The target is a bacterial polymerase nucleotidyl transferase domain-containing protein.

Target sequence: MAEKLLVDIERSVRELCAERGIPVESVRFFGSRVLGMAQEESDVDIVLVSPAFEGKDIFQRTGMAKGIHRALVKRFKVPFDIVFCSVSDWLHGSSPLLQEIRRVA

Starting nanobody, numbered sequentially along the chain: QVQLVESGGGLVQAGGSLRLSCAASGITDSIELMGWYRQAPGKERELVAGITISIGKTYYADSVKGRFTISRDNAKNTVYLQMNSLKPEDTAVYYCAAMLLDDDDRTYWGQGTQVTVSS

Modelled complex:
Amino acid sequence: MAEKLLVDIERSVRELCAERGIPVESVRFFGSRVLGMAQEESDVDIVLVSPAFEGKDIFQRTGMAKGIHRALVKRFKVPFDIVFCSVSDWLHGSSPLLQEIRRVA
Amino acid sequence: QVQLVESGGGLVQAGGSLRLSCAASGITDSIELMGWYRQAPGKERELVAGITISIGKTYYADSVKGRFTISRDNAKNTVYLQMNSLKPEDTAVYYCAAMLLDDDDRTYWGQGTQVTVSS
């Protein structure tokens, strides 16, 4: 049941990215919903990996993904957190958060 | 309708430290991203550090990694930039920036605070 929700969410993320011309390398989930600790109000935590984010700072990446967060909240009625990664960030990034996401994804 | 007020800038000797603060006010519950840019005379404004509000993911320019730390006090809608081991090349006006979650994602800017690092 929770896994079907994440499949539907991933499909929506890929559709919303396609509408904006954002190629998707991968969509990964993390946090309480992946770890089986989700409550009804729990956030859905997403890593969106795209080559289009290469060379862009986080403000630029967030602007490229304009409206994705709002569309997901409207459709699924739960809160979302979305991390925008380039392919280089995903493969080579060393931040503690990114290392944790890679370990559990 | 978000207002950003920076503080904590000043004159400091190389090797010294400063802590910048940025307080957000107005309609702040939609803020997803806050951070710091800097602009030296004759140069383009560049990202120094950013932090996502929900999960606390931090972002740093390569030139400041290991020396600067961004953090947030969630209760006060305030972000901080702890700047250690300061160098003359860190001299710039530092601007707080915020981005909201909606279809009109625009960046809100503070007025800036001057940081001057003398050798």

All structures and binding outcomes here are computer predictions, not measurements.

The first design, Y59L, comes out far behind the starting sequence in the prediction. The binder's Tyr59, in CDR2, rests against Ile58 on a target helix, and with leucine there the model cannot place the binder reliably. Leucine is hydrophobic too, so the loss suggests that this site needs tyrosine's broad ring, its hydroxyl or both. The starting sequence remains the parent sequence.

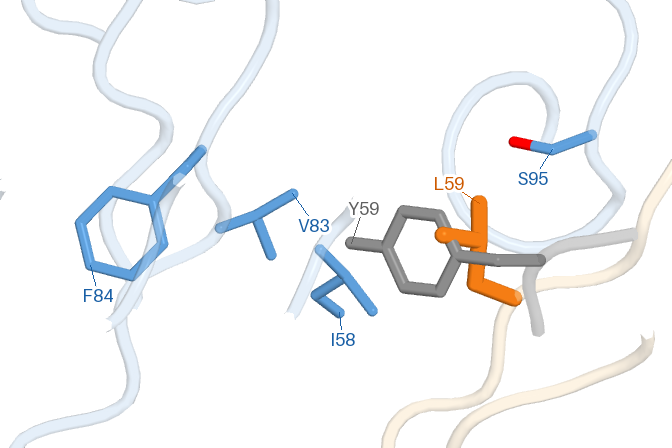
Y59L near the target's Ile58 and Val83, with the old side chain in gray, the new one in orange and target residues in blue. Here and below, any dashes link polar atoms that lie close in one sampled model; the description keeps to bonds found in a majority of the models.

With L33F+I55T, the prediction falls far behind the parent sequence. The binder's Leu33, in CDR1, sits against the target's Ile58 and Phe59, while Ile55 in CDR2 leans on the target's Asp81. The variant has no dependable pose to inspect. A rigid ring at 33 may crowd a space that suits leucine, but this design cannot separate the two edits. Neither is kept.

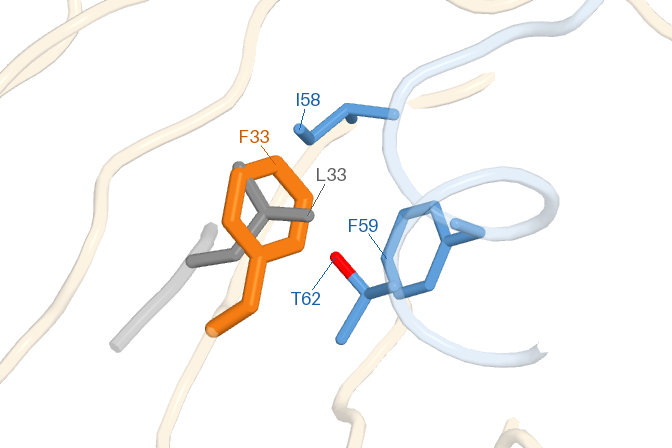
L33F beside the target's Ile58, Phe59 and Thr62.

D103Y+T107F, both in CDR3, comes out behind in the prediction and is dropped. In the parent sequence, Asp103 forms a backbone hydrogen bond with the target's Lys66, and Thr107 lies against the target's Phe59. Two large rings may be hard to accommodate here, though the modelled placement is too uncertain to show a cause.

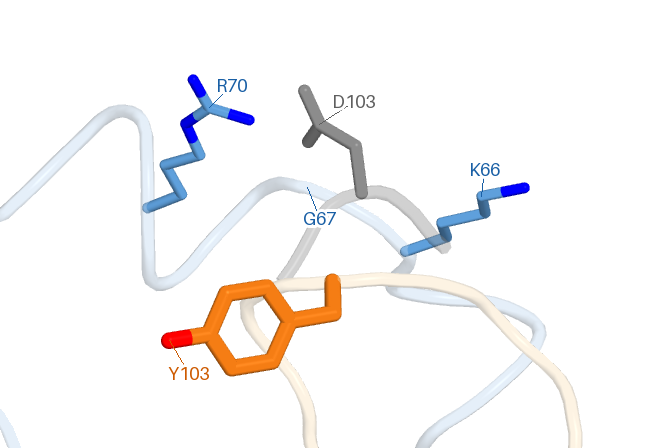
D103Y near the target's Lys66, Gly67 and Arg70, with the variant laid onto the earlier design's pose.

The single edit K57R comes out ahead in the prediction. The binder's Lys57, in CDR2, lies against the target's Val83 and Leu97. Arginine keeps the Val83 contact and adds a salt bridge to Asp81 on a target strand. Both side chains are positive, so the gain probably comes from arginine's longer reach and its guanidinium group, which pairs well with a carboxylate. This design becomes the parent sequence.

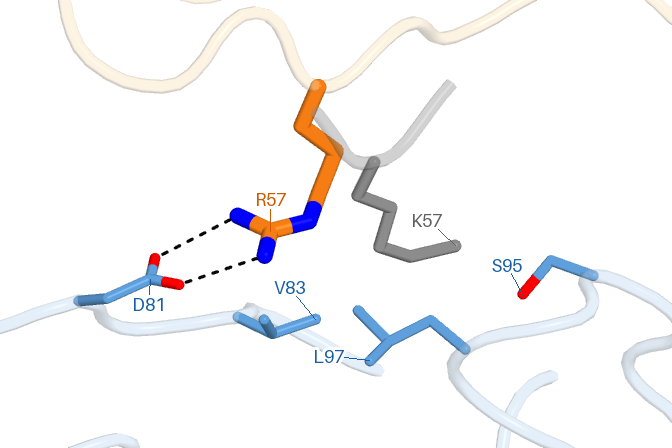
K57R with the target's Asp81, Val83 and Leu97.

For L33A+M34L+Y59F, the predicted result is far behind the parent sequence, and the edits are discarded. Alanine removes most of the binder side chain that meets the target's Ile58 and Phe59. Neighboring Met34 only grazes that phenylalanine to begin with, and Y59F takes the hydroxyl off the ring touching the target's Ile58. No trustworthy pose emerges. Lost hydrophobic contact at 33 is a plausible cause, but any of the three could contribute.

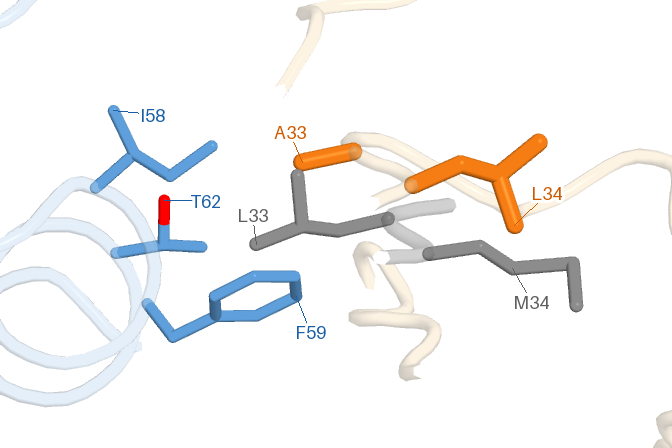
L33A and M34L near the target's Ile58, Phe59 and Thr62.

R57S puts the design behind in the prediction. Serine gives up the salt bridge to the target's Asp81 and the contact with Val83, and only brushes the target's Leu97. Elsewhere, the binder's Ser54 gains a hydrogen bond to Asp81 and its Tyr59 meets the target's Asp57. These apparently cannot replace a long, charged side chain, and Arg57 stays.

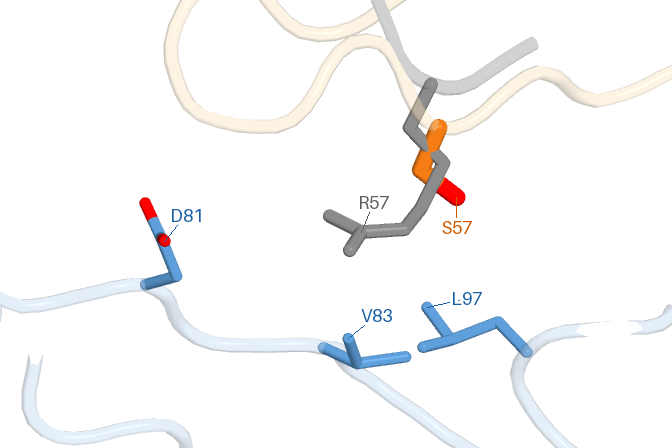
R57S with the target's Asp81, Val83 and Leu97.

A98I+D104R+T107L comes out about level with the parent sequence in the prediction. In CDR3, position 98 still only skims the target's Phe59, and position 104 remains at the fringe of the target's Lys66 despite its reversed charge. Leu107 lies against Phe59 as threonine does. With the contacts unchanged, these positions appear to have some latitude. The edits are not carried forward.

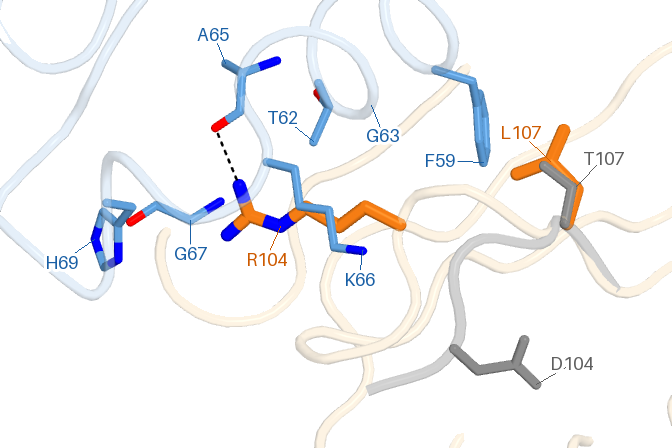
D104R and T107L near the target's Phe59 and Lys66, with the old binder laid onto the new pose.

The prediction is also about even for I55L. Leucine rests on the target's Asp81 just as isoleucine does. Neither isomer can hydrogen bond to a carboxylate through its side chain, which may be why the exchange matters so little. The parent sequence keeps Ile55.

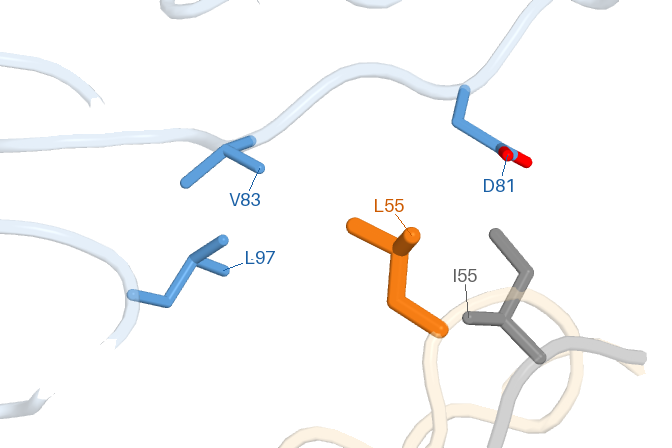
I55L near the target's Asp81, Val83 and Leu97.

T52V+D105P moves ahead of the parent sequence in the prediction. Position 52, in CDR2, has no consistent contact with the target as either residue. In CDR3, Asp105 hardly reaches the target's Lys66, whereas proline settles against both Gly63 and Lys66. Its compact ring can approach closely where glycine leaves the helix surface open, and it may also stiffen the binder's loop. The new contacts point to proline, although an indirect effect of Val52 cannot be excluded. Both edits enter the parent sequence.

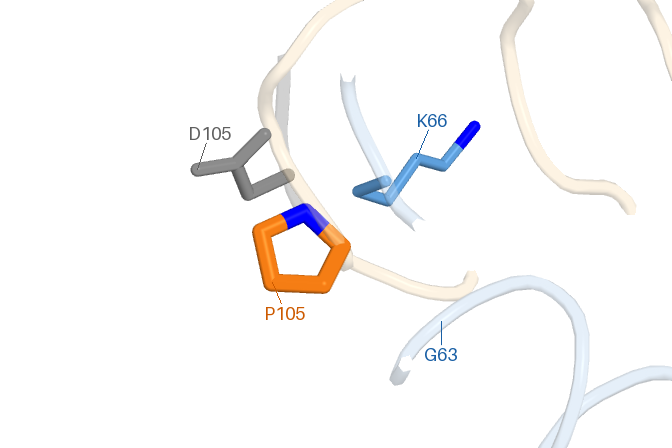
D105P against the target's Gly63 and Lys66.

A97S+D103G ends up roughly level in the prediction and is not kept. The binder's Ser97, still small, touches the target's Phe59 as alanine does. Asp103 forms a salt bridge with the target's Arg70 in the current parent sequence, while glycine makes only glancing contact with Lys66 and Arg70. That bridge therefore seems dispensable, perhaps because it is exposed to water.

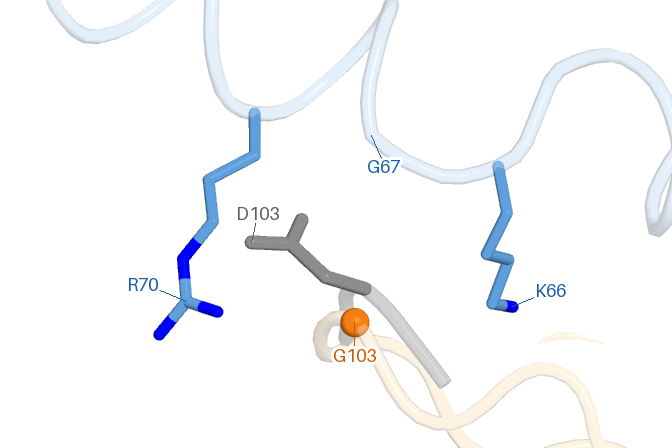
D103G near the target's Lys66, Gly67 and Arg70.

With P105L+T107G, the design comes out behind in the prediction. Leu105 does not keep proline's hold on the target's Gly63 and Lys66, and Gly107 loses threonine's contact with the target's Phe59. The binder's Leu101 also loses a backbone hydrogen bond to the target's Arg70, although Asp103 gains one to Lys66. Both edits give the backbone more freedom, so a looser CDR3 may add to the cost of the lost contacts. The parent sequence is unchanged.

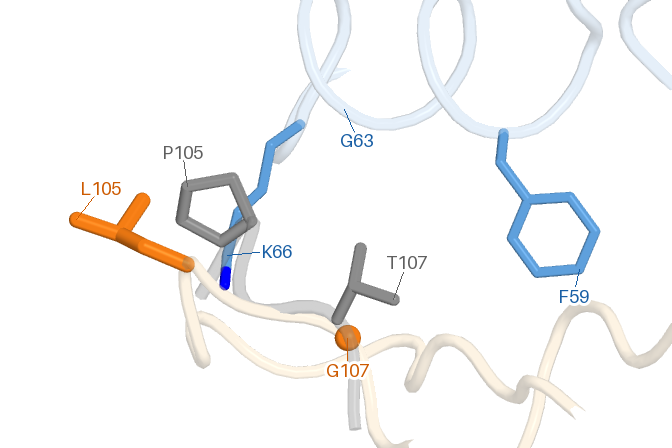
P105L and T107G near the target's Phe59, Gly63 and Lys66.

I55V+R57V+P105D likewise lands behind in the prediction and is set aside. Val57 touches the target's Val83 and Leu97 but cannot form the salt bridge to Asp81, and Asp105 contacts the target's Lys66 without reaching Gly63. The pose shifts: the binder's Val55 sits closer against Asp81 and Ser54 hydrogen bonds to it, while Met99 leaves the target's Gly63 and Leu101 loses its backbone bond to Arg70. The setback probably reflects the changes at 57 and 105, though their shares are unknown.

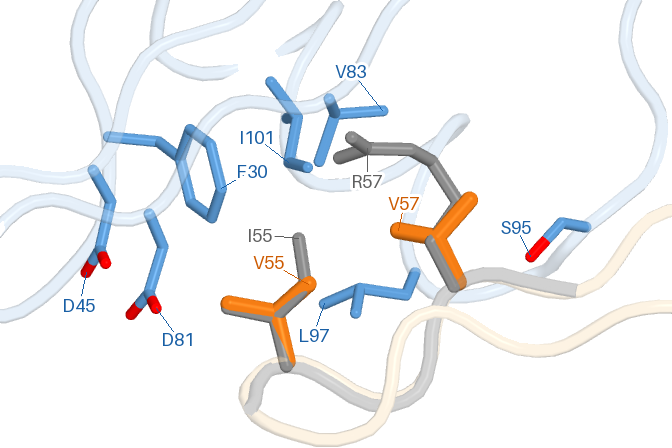
R57V and I55V near the target's Asp81, Val83 and Leu97, with the old binder laid onto the new pose.

A98L+L100G+D104A comes out neither ahead nor behind in the prediction. Positions 98 and 104 stay at the margins of the target's Phe59 and Lys66. Gly100 preserves leucine's hydrogen bond to Lys66, which uses the binder's backbone and so needs no side chain. The binder's Leu33 gains contact with the target's Thr62, while Leu101 loses its backbone bond to Arg70. None of the edits is retained.

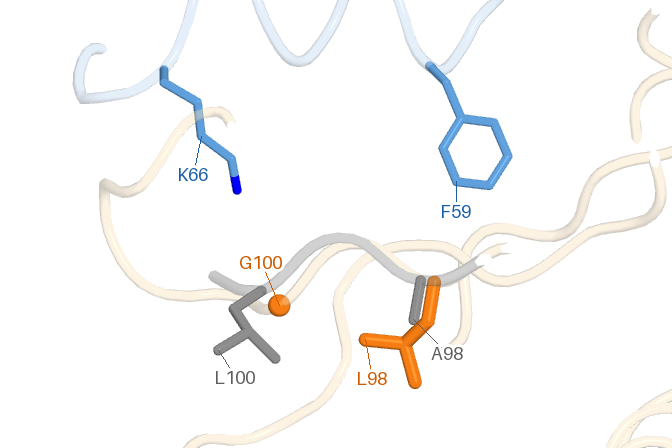
L100G and A98L near the target's Phe59 and Lys66.

The prediction places G35K+R57D far behind, so the parent sequence stands. The binder's Gly35, in CDR1, lies just at the edge of the target's Phe59, where a long, charged lysine may not fit. R57D replaces the salt-bridge partner of the target's Asp81 with a like charge. Either could be disruptive, and the model finds no convincing arrangement that would tell them apart.

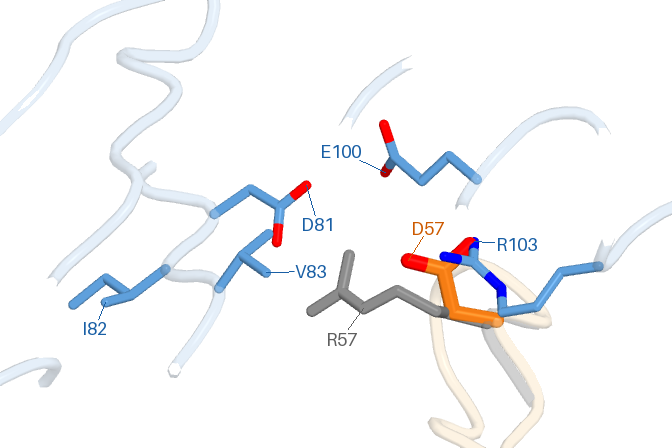
R57D near the target's Asp81 and Val83, with the variant laid onto the earlier design's pose.

On its own, L33R comes out far behind in the prediction and is dropped. Arginine still touches the target's Phe59 and adds packing and a hydrogen bond with Thr62, but it loses leucine's contact with Ile58. The backbone bond from the binder's Leu101 to the target's Arg70 also disappears. A new hydrogen bond seems poor compensation for putting a charge in this hydrophobic patch. Together with the phenylalanine and alanine variants, this suggests that both size and nonpolar character matter at 33.

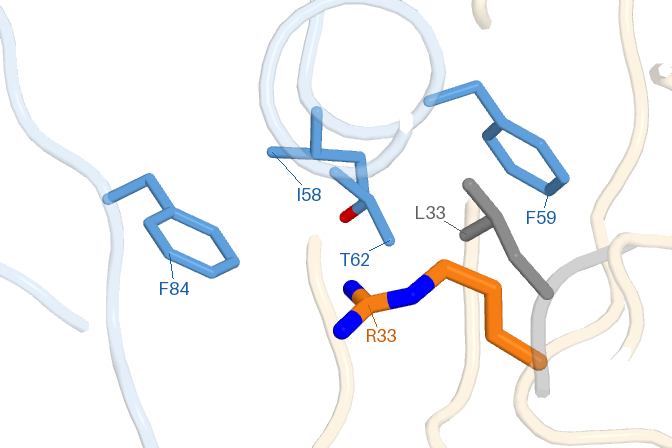
L33R with the target's Ile58, Phe59 and Thr62.

I55T+L101D+D103Q comes out ahead in the prediction. Thr55 sits against the target's Asp81, which isoleucine only grazes in the parent sequence, and offers a more polar neighbor for that acid. Asp101 keeps the backbone hydrogen bond to the target's Arg70 and places a negative charge near it. Gln103 gives up the Arg70 salt bridge for light contacts with the target's Arg20, Lys66, Gly67 and Arg70. The binder's Glu32 and Leu33 also gain contact with the target's Thr62, and Arg57 with Val83.

No single edit can take the credit, and all three join the parent sequence. Since I55T is tolerated here, L33F is the likelier cause of the earlier L33F+I55T result.

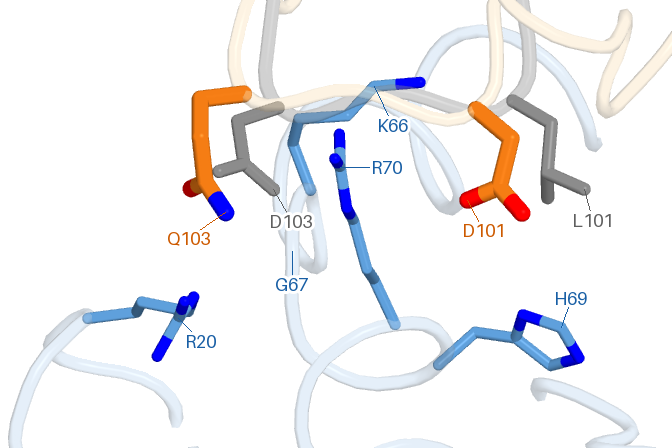
D103Q and L101D near the target's Arg20, Lys66, Gly67 and Arg70.

R57L+A97N+P105Y falls far behind in the prediction and is not adopted. Leu57 keeps the contacts with the target's Val83 and Leu97 but loses the Asp81 salt bridge. Asn97 still touches the target's Phe59, now with a larger, polar group. Tyr105 lies on the target's Thr62 instead of Gly63 and Lys66. The binder also loses Glu32's salt bridge and Leu100's backbone bond to Lys66, along with Leu33's contact with Thr62. The damage appears spread across all three CDRs.

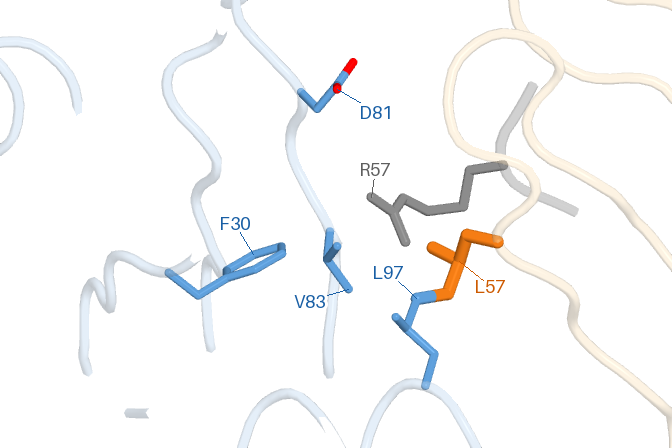
R57L with the target's Asp81, Val83 and Leu97.

The best design overall carries T52V+I55T+K57R+L101D+D103Q+D105P. It comes out far ahead of the starting sequence in the prediction, with moderate confidence in the modelled interface.

Final sequence: QVQLVESGGGLVQAGGSLRLSCAASGITDSIELMGWYRQAPGKERELVAGIVISTGRTYYADSVKGRFTISRDNAKNTVYLQMNSLKPEDTAVYYCAAMLDDQDPRTYWGQGTQVTVSS

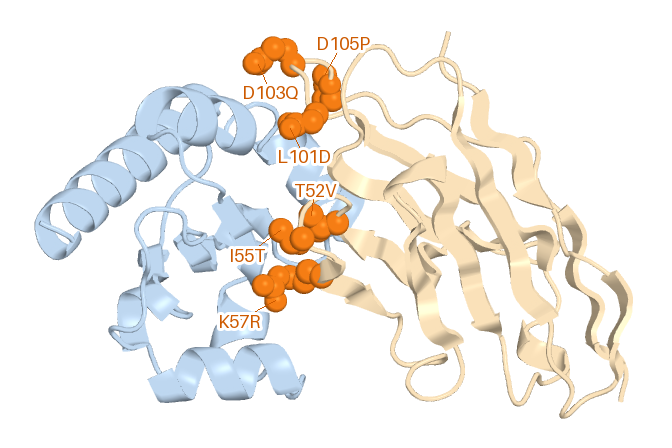
The whole final complex, with the target in pale blue, the binder in pale orange and the side chains that differ from the start as orange spheres.

The predictions favor a binder that covers the target's Ile58 and Phe59 with closely fitting, largely nonpolar side chains. The binder's Leu33 and Tyr59 meet Ile58, and every design that replaces either falls far behind. Leu33, Ala97, Met99, Thr107 and the framework residues Tyr37 and Leu47 surround the target's Phe59, with Tyr37 also hydrogen bonding to the target's Asp57.

On the target's strand, they favor a long, positive side chain at binder position 57, with arginine pairing with Asp81 while lying against Val83 and Leu97. Position 55 accepts threonine, isoleucine or leucine. Around the target's Gly63, Lys66 and Arg70, the favored arrangement has proline at binder position 105, Glu32 paired with Lys66, and backbone hydrogen bonds from positions 100 and 101. The side chains at 98, 100 and 104 appear more forgiving.

The predictions argue against a charge or a large size change at binder position 33, replacing Tyr59, putting a neutral or acidic residue at 57, and giving up Pro105. Lysine at 35 and glycine at 107 are also suspect, though each appears only alongside another edit.